User: The target is an LppP/LprE family lipoprotein from Kocuria.

Target sequence: MSAHLADVPGVADPSSWTVEDSDGYDPCADLSWITLIGGGTGSSPRQQMLFHQGDYLGTTTSKPIGFHPATQRLTDSSIQVTYTYVEGDESNAEARGRAVSTYTWNPDTESIDHAGEWPPGIG

Starting minibinder sequence: SREEMEEWLRKFREEYPREYEEVERRGGVDVAEFFRRMWRARERGEFPGLSPEAFLELFLQILRVFLR

This is the structural model for those sequences.
């Protein structure tokens, strides 16, 4: 008998957070992610959830970021995220700031190691 | 409140026990622990503007990811 979560009552809130991208979730991987978006535009805030095998570990950034975080799996245990941000007087459509981060599951500390850079004001 | 969220979770498991178990099996997650960690993340401000009702809807959307 199949699961029917679509039958569970919920309240849609159009200003609320939704899943933007879930292709990176793998319950067998040392590191996987789900990207959430808090609105409906290209500059709406995003937050990424990080998982080890099914254990939710936290987010990639301490506060939401304003553009889609382009995420690429490097290995079973590591991902690369390329962040976009506005530099100077750029419009959102022309934002050219880039910061590249790598997140890696560290089995010795049982936590995620961050390498690289976050956008200005993000940490 | 946290008490209201725990009561919602208890009723969810009681009313949809097969769905609850299937999410845990296919997603590899402890649903109650995930719910509580996600609620704490909301309290820390990691999802600004997320009302309690919208939190429940987001939570269910993520559970559907675990079922795919």
């Amino acid at each position: 008998m199949s699961a029917h979560l679509a039958d569970v009552p919920g309240v849609a809130d159009p200003s609320s957070w939704t899943v933007e991208d879930s292709d990176g979730y793998d319950p067998c991987a040392d590191l996987s992610w789900i990207t959430l978006i808090g609105g409906g535009t290209g500059s709406s805030p995003r937050q990424q959830m990080l998982f080890h095998q099914g254990d939710y570990l936290g987010t990639t950034t301490s506060k939401p970021i304003g553009f889609h975080p382009a995420t690429q799996r490097l290995t079973d245990s590591s991902i690369q995220v390329t962040y976009t941000y506005v530099e100077g007087d750029e419009s959102n459509a022309e934002a050219r700031g880039r910061a590249v981060s790598t997140y890696t599951w560290n089995p010795d500390t049982e936590s995620i190691d961050h390498a690289g850079e976050w956008p200005p004001g993000i940490g | 409140s946290r008490e209201e969220m725990e009561e919602w979770l208890r009723k969810f498991r009681e009313e949809y026990p097969r769905e609850y178990e299937e999410v845990e099996r296919r997603g590899g997650v402890d649903v109650a622990e995930f719910f509580r960690r996600m609620w704490r993340a909301r309290e820390r401000g990691e999802f600004p503007g997320l009302s309690p009702e919208a939190f429940l809807e987001l939570f269910l959307q993520i559970l559907r990811v675990f079922l795919r």

Expert: Every structure and outcome here is a computed prediction, with no lab measurement behind it.

User: In the first trial, does p.Gln61Glu make the starting design bind more tightly or more loosely?

Expert: Neither; it is predicted to bind about as well, so the starting design stays. In helix 4, the binder's Gln61 rests against the target's Thr18 and Val19 and hydrogen-bonds to the Val19 backbone. Glutamate, nearly the same shape, keeps these contacts and adds a hydrogen bond to Thr18, with no evident benefit.

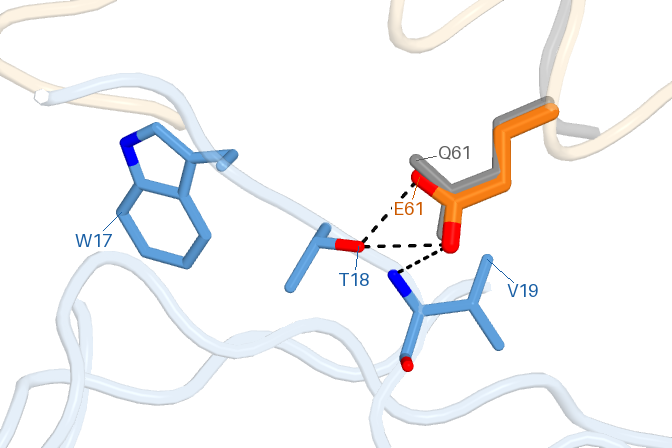
The p.Gln61Glu site, with the old side chain in gray, the new one in orange, and target residues Trp17, Thr18 and Val19 in blue. These views use one predicted model apiece and draw its polar contacts as dashes; only those that persist from model to model count as bonds in the text.

User: Which direction does binding move with p.Phe34Trp + p.Phe47Met?

Expert: Sharply downward in the prediction, and the pair is dropped. The binder's Phe34, in helix 3, lies against the target's Met49, Phe51 and Tyr56, while its loop residue Phe47 meets the target's Trp17, Leu36 and Gln47. The variant cannot be placed reliably on the target, so its contacts are unknown. Enlarging one ring while removing the other may spoil the fit, but this trial cannot divide the blame.

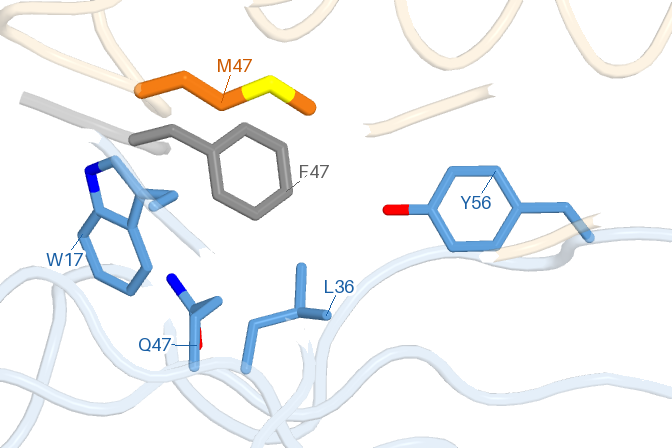
The p.Phe47Met site with target Trp17, Leu36, Gln47 and Tyr56, the variant laid onto the earlier design's pose.

User: How does p.Glu46His fare against the best design so far?

Expert: It is predicted to fare better, and His46 is carried forward. This binder loop position keeps its backbone hydrogen bond to the target's Gln47 and gains a hydrogen bond to the target's Thr59, which plausibly anchors the loop. The pose also shifts: binder Val65 reaches target Tyr25, binder Phe12 leaves target Leu5 and Val8, and binder Tyr16 leaves that valine too. The new bond may therefore be only part of the explanation.

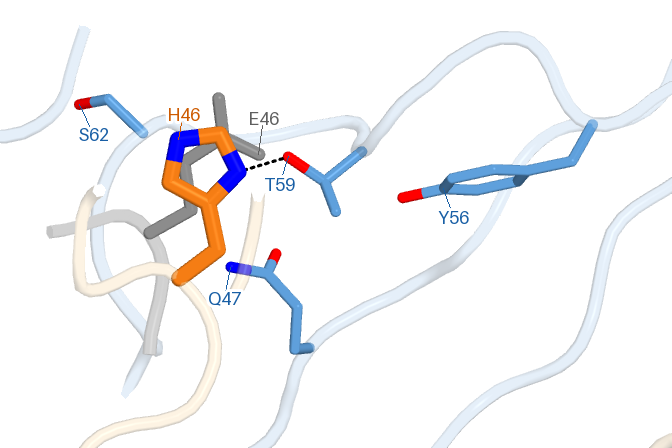
The p.Glu46His site with target Gln47, Tyr56, Thr59 and Ser62.

User: Can p.Val29Ile + p.Arg44Pro be regarded as beneficial?

Expert: No, the pair is predicted to be detrimental and is left behind. The binder's loop residue Val29 only grazes the target's Gly54, and isoleucine adds just a faint touch on the target's Tyr25. Binder position 44 has no steady target contact before or after. Elsewhere, binder Val65 gains target Ile34, while binder Pro48 loses its packing against target Trp17. Proline lacks a backbone amide hydrogen and could disturb helix 3 at position 44, though neither edit is tested alone.

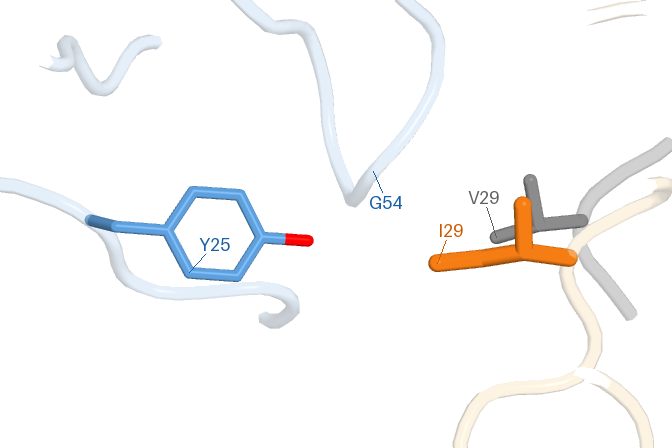
The p.Val29Ile site with target Tyr25 and Gly54.

User: Does p.Pro48Glu tighten or loosen binding?

Expert: Neither; predicted binding is about the same, and Pro48 stays. This binder loop residue touches the target's Trp17 and Pro64 and makes a backbone hydrogen bond to Trp17. Glutamate keeps only the Pro64 contact, but binder Gln61 gains a hydrogen bond to the target's Trp17 backbone, which may compensate.

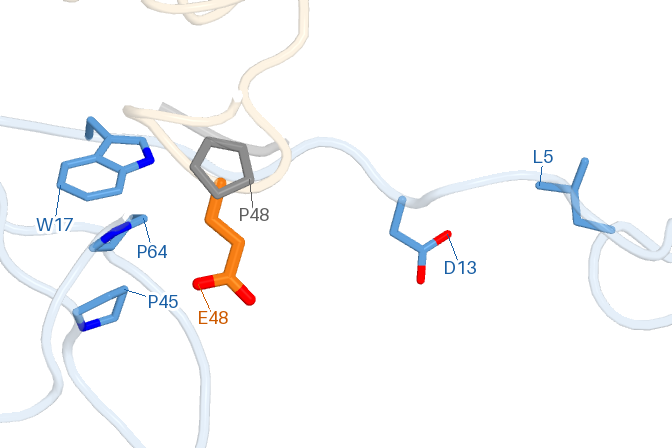
The p.Pro48Glu site with target Leu5, Asp13, Trp17, Pro45 and Pro64.

User: Which way does binding go with p.Arg37Lys + p.Phe47Met?

Expert: Downward, as modelled, so neither edit is kept. In binder helix 3, Lys37 preserves arginine's salt bridge to target Asp55, its packing against target Tyr56 and its hydrogen bond to that residue's backbone. Binder Met47 still meets target Trp17 and Leu36 but loses target Gln47.

The pose shifts, separating binder Met38 from target Met49 and breaking the bond from binder His46 to target Thr59. Binder Gly27 gains a backbone hydrogen bond to target Tyr25, but binder Glu33 comes near the like charge of target Asp55. Either edit could be responsible.

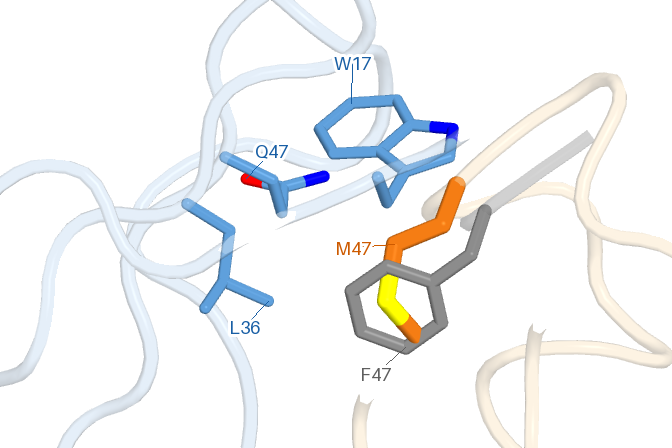
The p.Phe47Met site in the paired variant with target Trp17, Leu36 and Gln47, the old binder laid onto the new pose.

User: How does p.Phe47Met fare on its own?

Expert: It fares worse in the prediction, so Phe47 stays. Again the pose shifts, binder Met47 misses target Gln47 and binder Met38 leaves target Met49, while binder Gly27 bonds to target Tyr25. This edit is thus enough to cause a setback without the lysine. Methionine is hydrophobic, but its flexible chain probably cannot replace the broad face of an aromatic ring here.

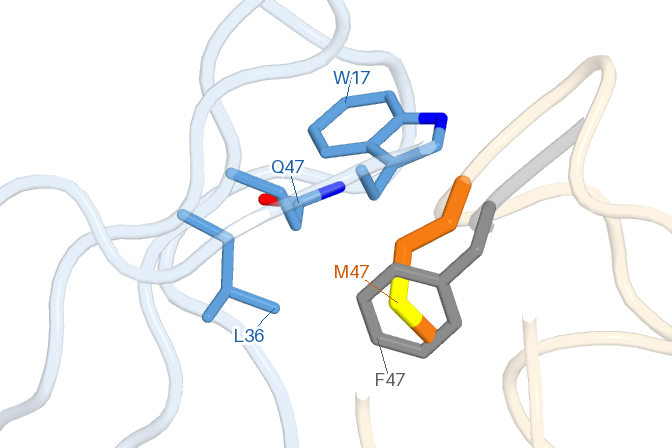
The lone p.Phe47Met edit with target Trp17, Leu36 and Gln47, the old binder laid onto the new pose.

User: Does p.Met38Trp help the binder engage the target?

Expert: No, it is predicted to be inconsequential, and Met38 stays. In binder helix 3, methionine touches the target's Met49, and the larger tryptophan also reaches the target's Leu36. Binder Ile62 gains target Ile34, but the binder's Pro48, Leu58 and Gln61 lose packing against the target's Trp17, Leu36 and Thr18, respectively. The extra bulk seems to trade some contacts for others.

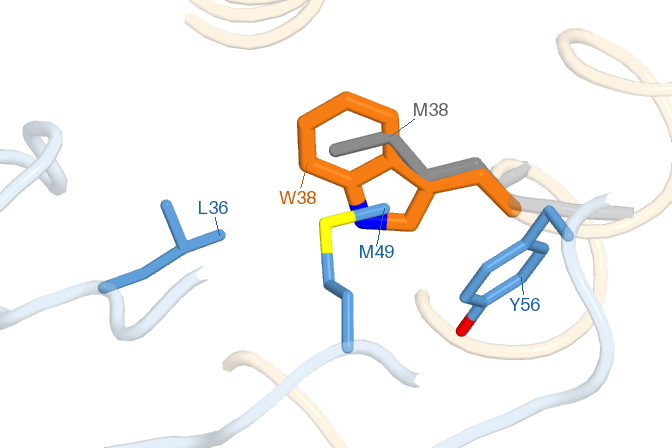
The p.Met38Trp site with target Leu36, Met49 and Tyr56, the old binder laid onto the new pose.

User: Is binding tighter or looser with p.Phe34Leu?

Expert: Looser, by the prediction, so the edit is set aside. The binder's Phe34 spans the target's Met49, Phe51 and Tyr56, whereas leucine reaches only Tyr56. New contacts from binder Met38 to target Tyr56 and binder Val65 to target Ile34 do not make up the difference. Leucine apparently gives up the ring's reach without offering another kind of interaction.

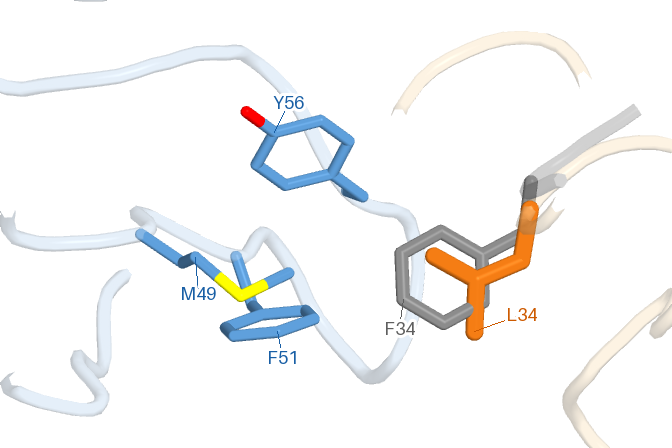
The p.Phe34Leu site with target Met49, Phe51 and Tyr56.

User: In which direction does p.Gly27Arg + p.Phe66Ile move binding?

Expert: Upward, as computed, and both edits are carried forward. In binder helix 2, Gly27 has no steady contact in the best design so far, while arginine brushes the target's Pro27. In helix 4, binder Phe66 lies against target Tyr25 and Phe51, and the smaller, branched isoleucine keeps only Tyr25. Binder His46 also gains contact with target Ser62. These modest changes do not clearly explain the gain, and neither edit can be credited alone.

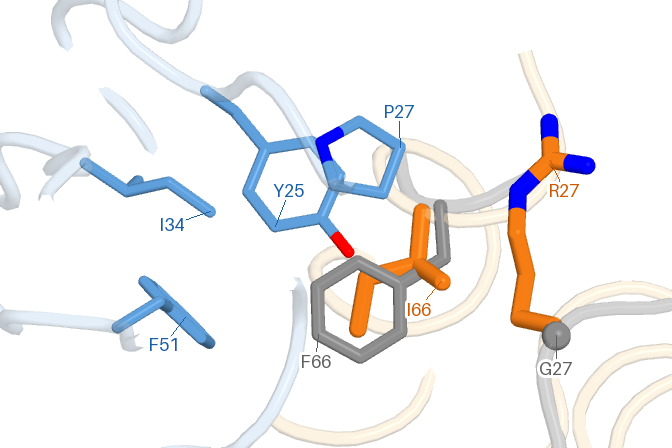
The p.Gly27Arg + p.Phe66Ile sites with target Tyr25, Pro27, Ile34 and Phe51.

User: How does p.Leu50Val compare with the best design so far?

Expert: It is predicted to fare worse, so Leu50 stays. Either side chain at this binder loop position touches the target's Trp17, and the variant even adds contacts from binder Met38 to target Tyr56 and binder Val65 to target Ile34. The contacts do not explain the loss. Perhaps valine, shorter and branched nearer the backbone, suits the loop or covers the tryptophan less well.

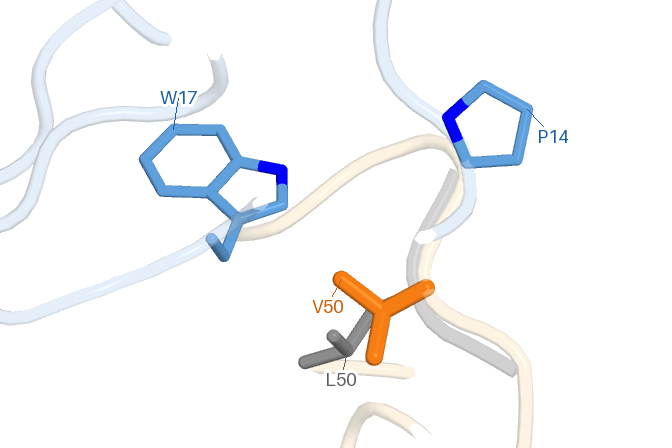
The p.Leu50Val site with target Pro14 and Trp17.

User: Is p.Phe34Asn beneficial for engaging the target?

Expert: Yes, it is predicted to be beneficial, and Asn34 is carried forward. The binder's Phe34, which in this design rests on target Met49 and Tyr56, gives way to an amide that hydrogen-bonds to the backbone of target Gly54 and Tyr56. The binder's Val29, Met38 and Phe47 also gain packing against the target's Gly54, Tyr56 and Thr59, respectively. Leucine is similar in size but its side chain cannot form such bonds, which suggests that polar pairing, more than smallness, repays the loss of the ring.

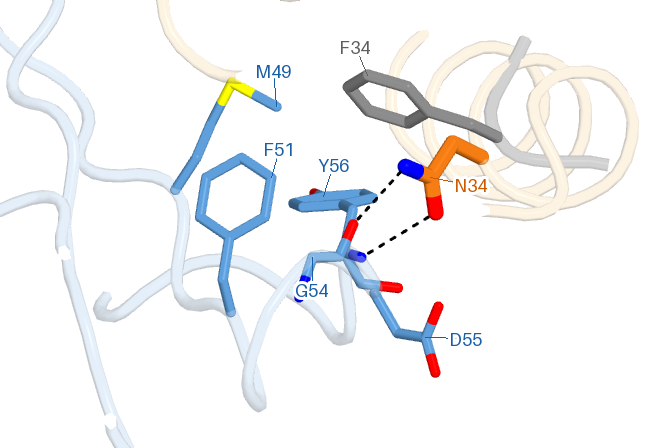
The p.Phe34Asn site with target Met49, Phe51, Gly54, Asp55 and Tyr56.

User: Does p.His46Glu make this design bind more tightly or more loosely?

Expert: Neither; it is expected to bind about as well, and His46 stays. Binder Glu46 loses histidine's contact with target Ser62 but keeps both the backbone hydrogen bond to target Gln47 and the hydrogen bond to target Thr59. Glutamate lacks that Thr59 bond in the starting design, so making the bond may matter more than which residue makes it.

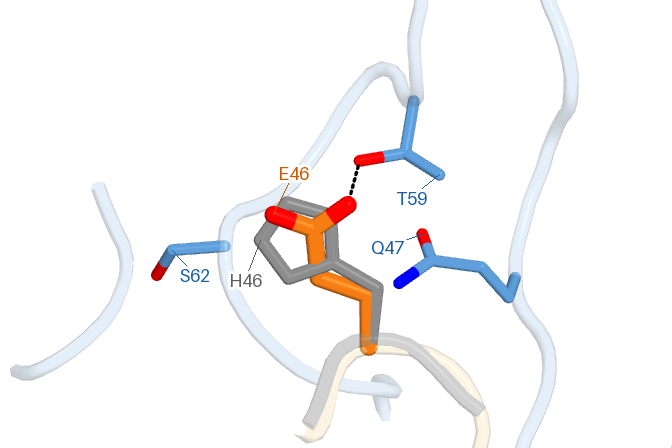
The p.His46Glu site with target Gln47, Thr59 and Ser62.

User: Where does binding move with p.Gln61Asn?

Expert: Nowhere; it stays flat in the prediction, and Gln61 is retained. The binder's glutamine touches target Thr18 and bonds to the backbone of target Val19, while the shorter asparagine only skims Val19. As glutamate is also tolerated, these contacts seem to contribute little.

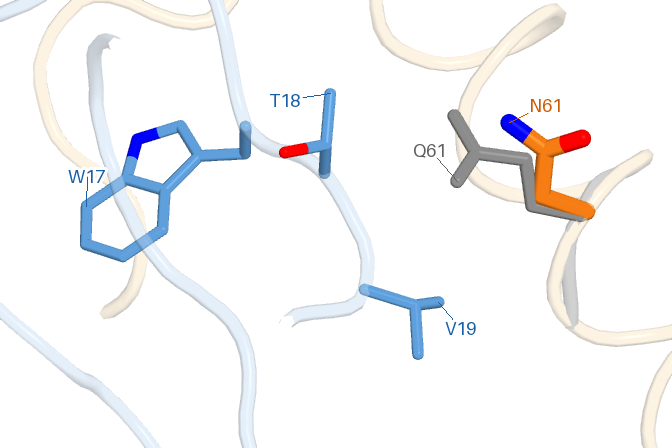
The p.Gln61Asn site with target Trp17, Thr18 and Val19.

User: How does the p.Gly45Val variant fare?

Expert: Worse, as modelled, so Gly45 stays. This binder loop residue lightly touches the target's Ser62 and Pro64, and valine adds only a glancing contact with the target's Lys63. Meanwhile, the hydrogen bonds from binder His46 to target Thr59 and from the binder's Pro48 backbone to target Trp17 disappear, and binder Leu58 leaves target Thr18. Glycine probably permits a loop shape that valine resists.

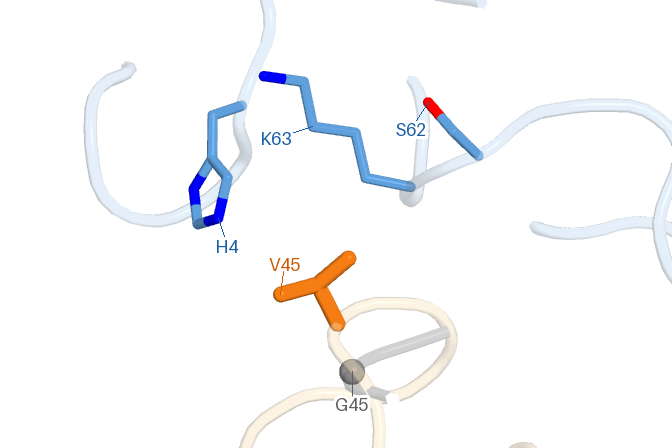
The p.Gly45Val site with target His4, Ser62 and Lys63.

User: Can p.Leu50Arg be counted as beneficial?

Expert: No, it is predicted to be strongly detrimental, and Leu50 stays. Binder Arg50 abandons target Trp17 for target Asp13, where it makes close contact, a salt bridge and a backbone hydrogen bond. Binder His46 loses its hold on target Gln47, Thr59 and Ser62, although the binder's Met38, Phe47 and Pro48 pick up the target's Phe51, Tyr56 and Leu36, respectively. The salt bridge appears to be a poor exchange for hydrophobic cover on the tryptophan and a well-seated loop.

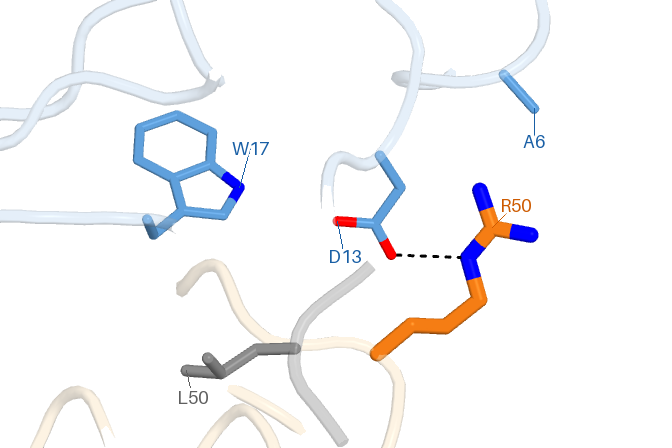
The p.Leu50Arg site with target Ala6, Asp13 and Trp17.

User: Which design ranks best overall?

Expert: The one carrying p.Gly27Arg + p.Phe34Asn + p.Glu46His + p.Phe66Ile. Its predicted binding is far better than the starting design's, and its interface is modelled with confidence.

Its sequence: SREEMEEWLRKFREEYPREYEEVERRRGVDVAENFRRMWRARERGHFPGLSPEAFLELFLQILRVILR

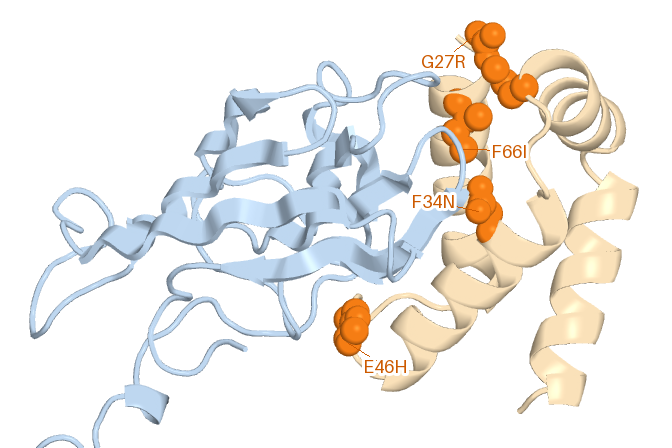
The whole final complex, with the target in pale blue, the binder in pale orange and the side chains that differ from the start as orange spheres.

User: What does this target want from a binder?

Expert: The predictions favor a binder loop seated on the target's Trp17, Leu36 and Gln47, with glycine at 45, a hydrogen-bond partner for target Thr59 at 46, phenylalanine at 47 and leucine at 50. In binder helix 3, they favor a small amide at 34 that bonds to the backbone of target Gly54 and Tyr56, with the binder's Arg37 and Met38 alongside that tyrosine.

Binder helix 4 supplies a hydrophobic face through Leu58, Ile62, Val65 and Ile66, covering target residues that include Trp17, Tyr25, Ile34 and Phe51. The first three of those binder positions are untested, and Ile66 is favored only as a pair with Arg27. Binder positions 38, 48 and 61 tolerate the replacements tried.

In the binder, the predictions disfavor leucine at 34, valine at 45, methionine at 47, and valine or especially arginine at 50; proline at 44 is suspect but not isolated. They favor keeping the loop's fit over adding bulk or a salt bridge at its expense.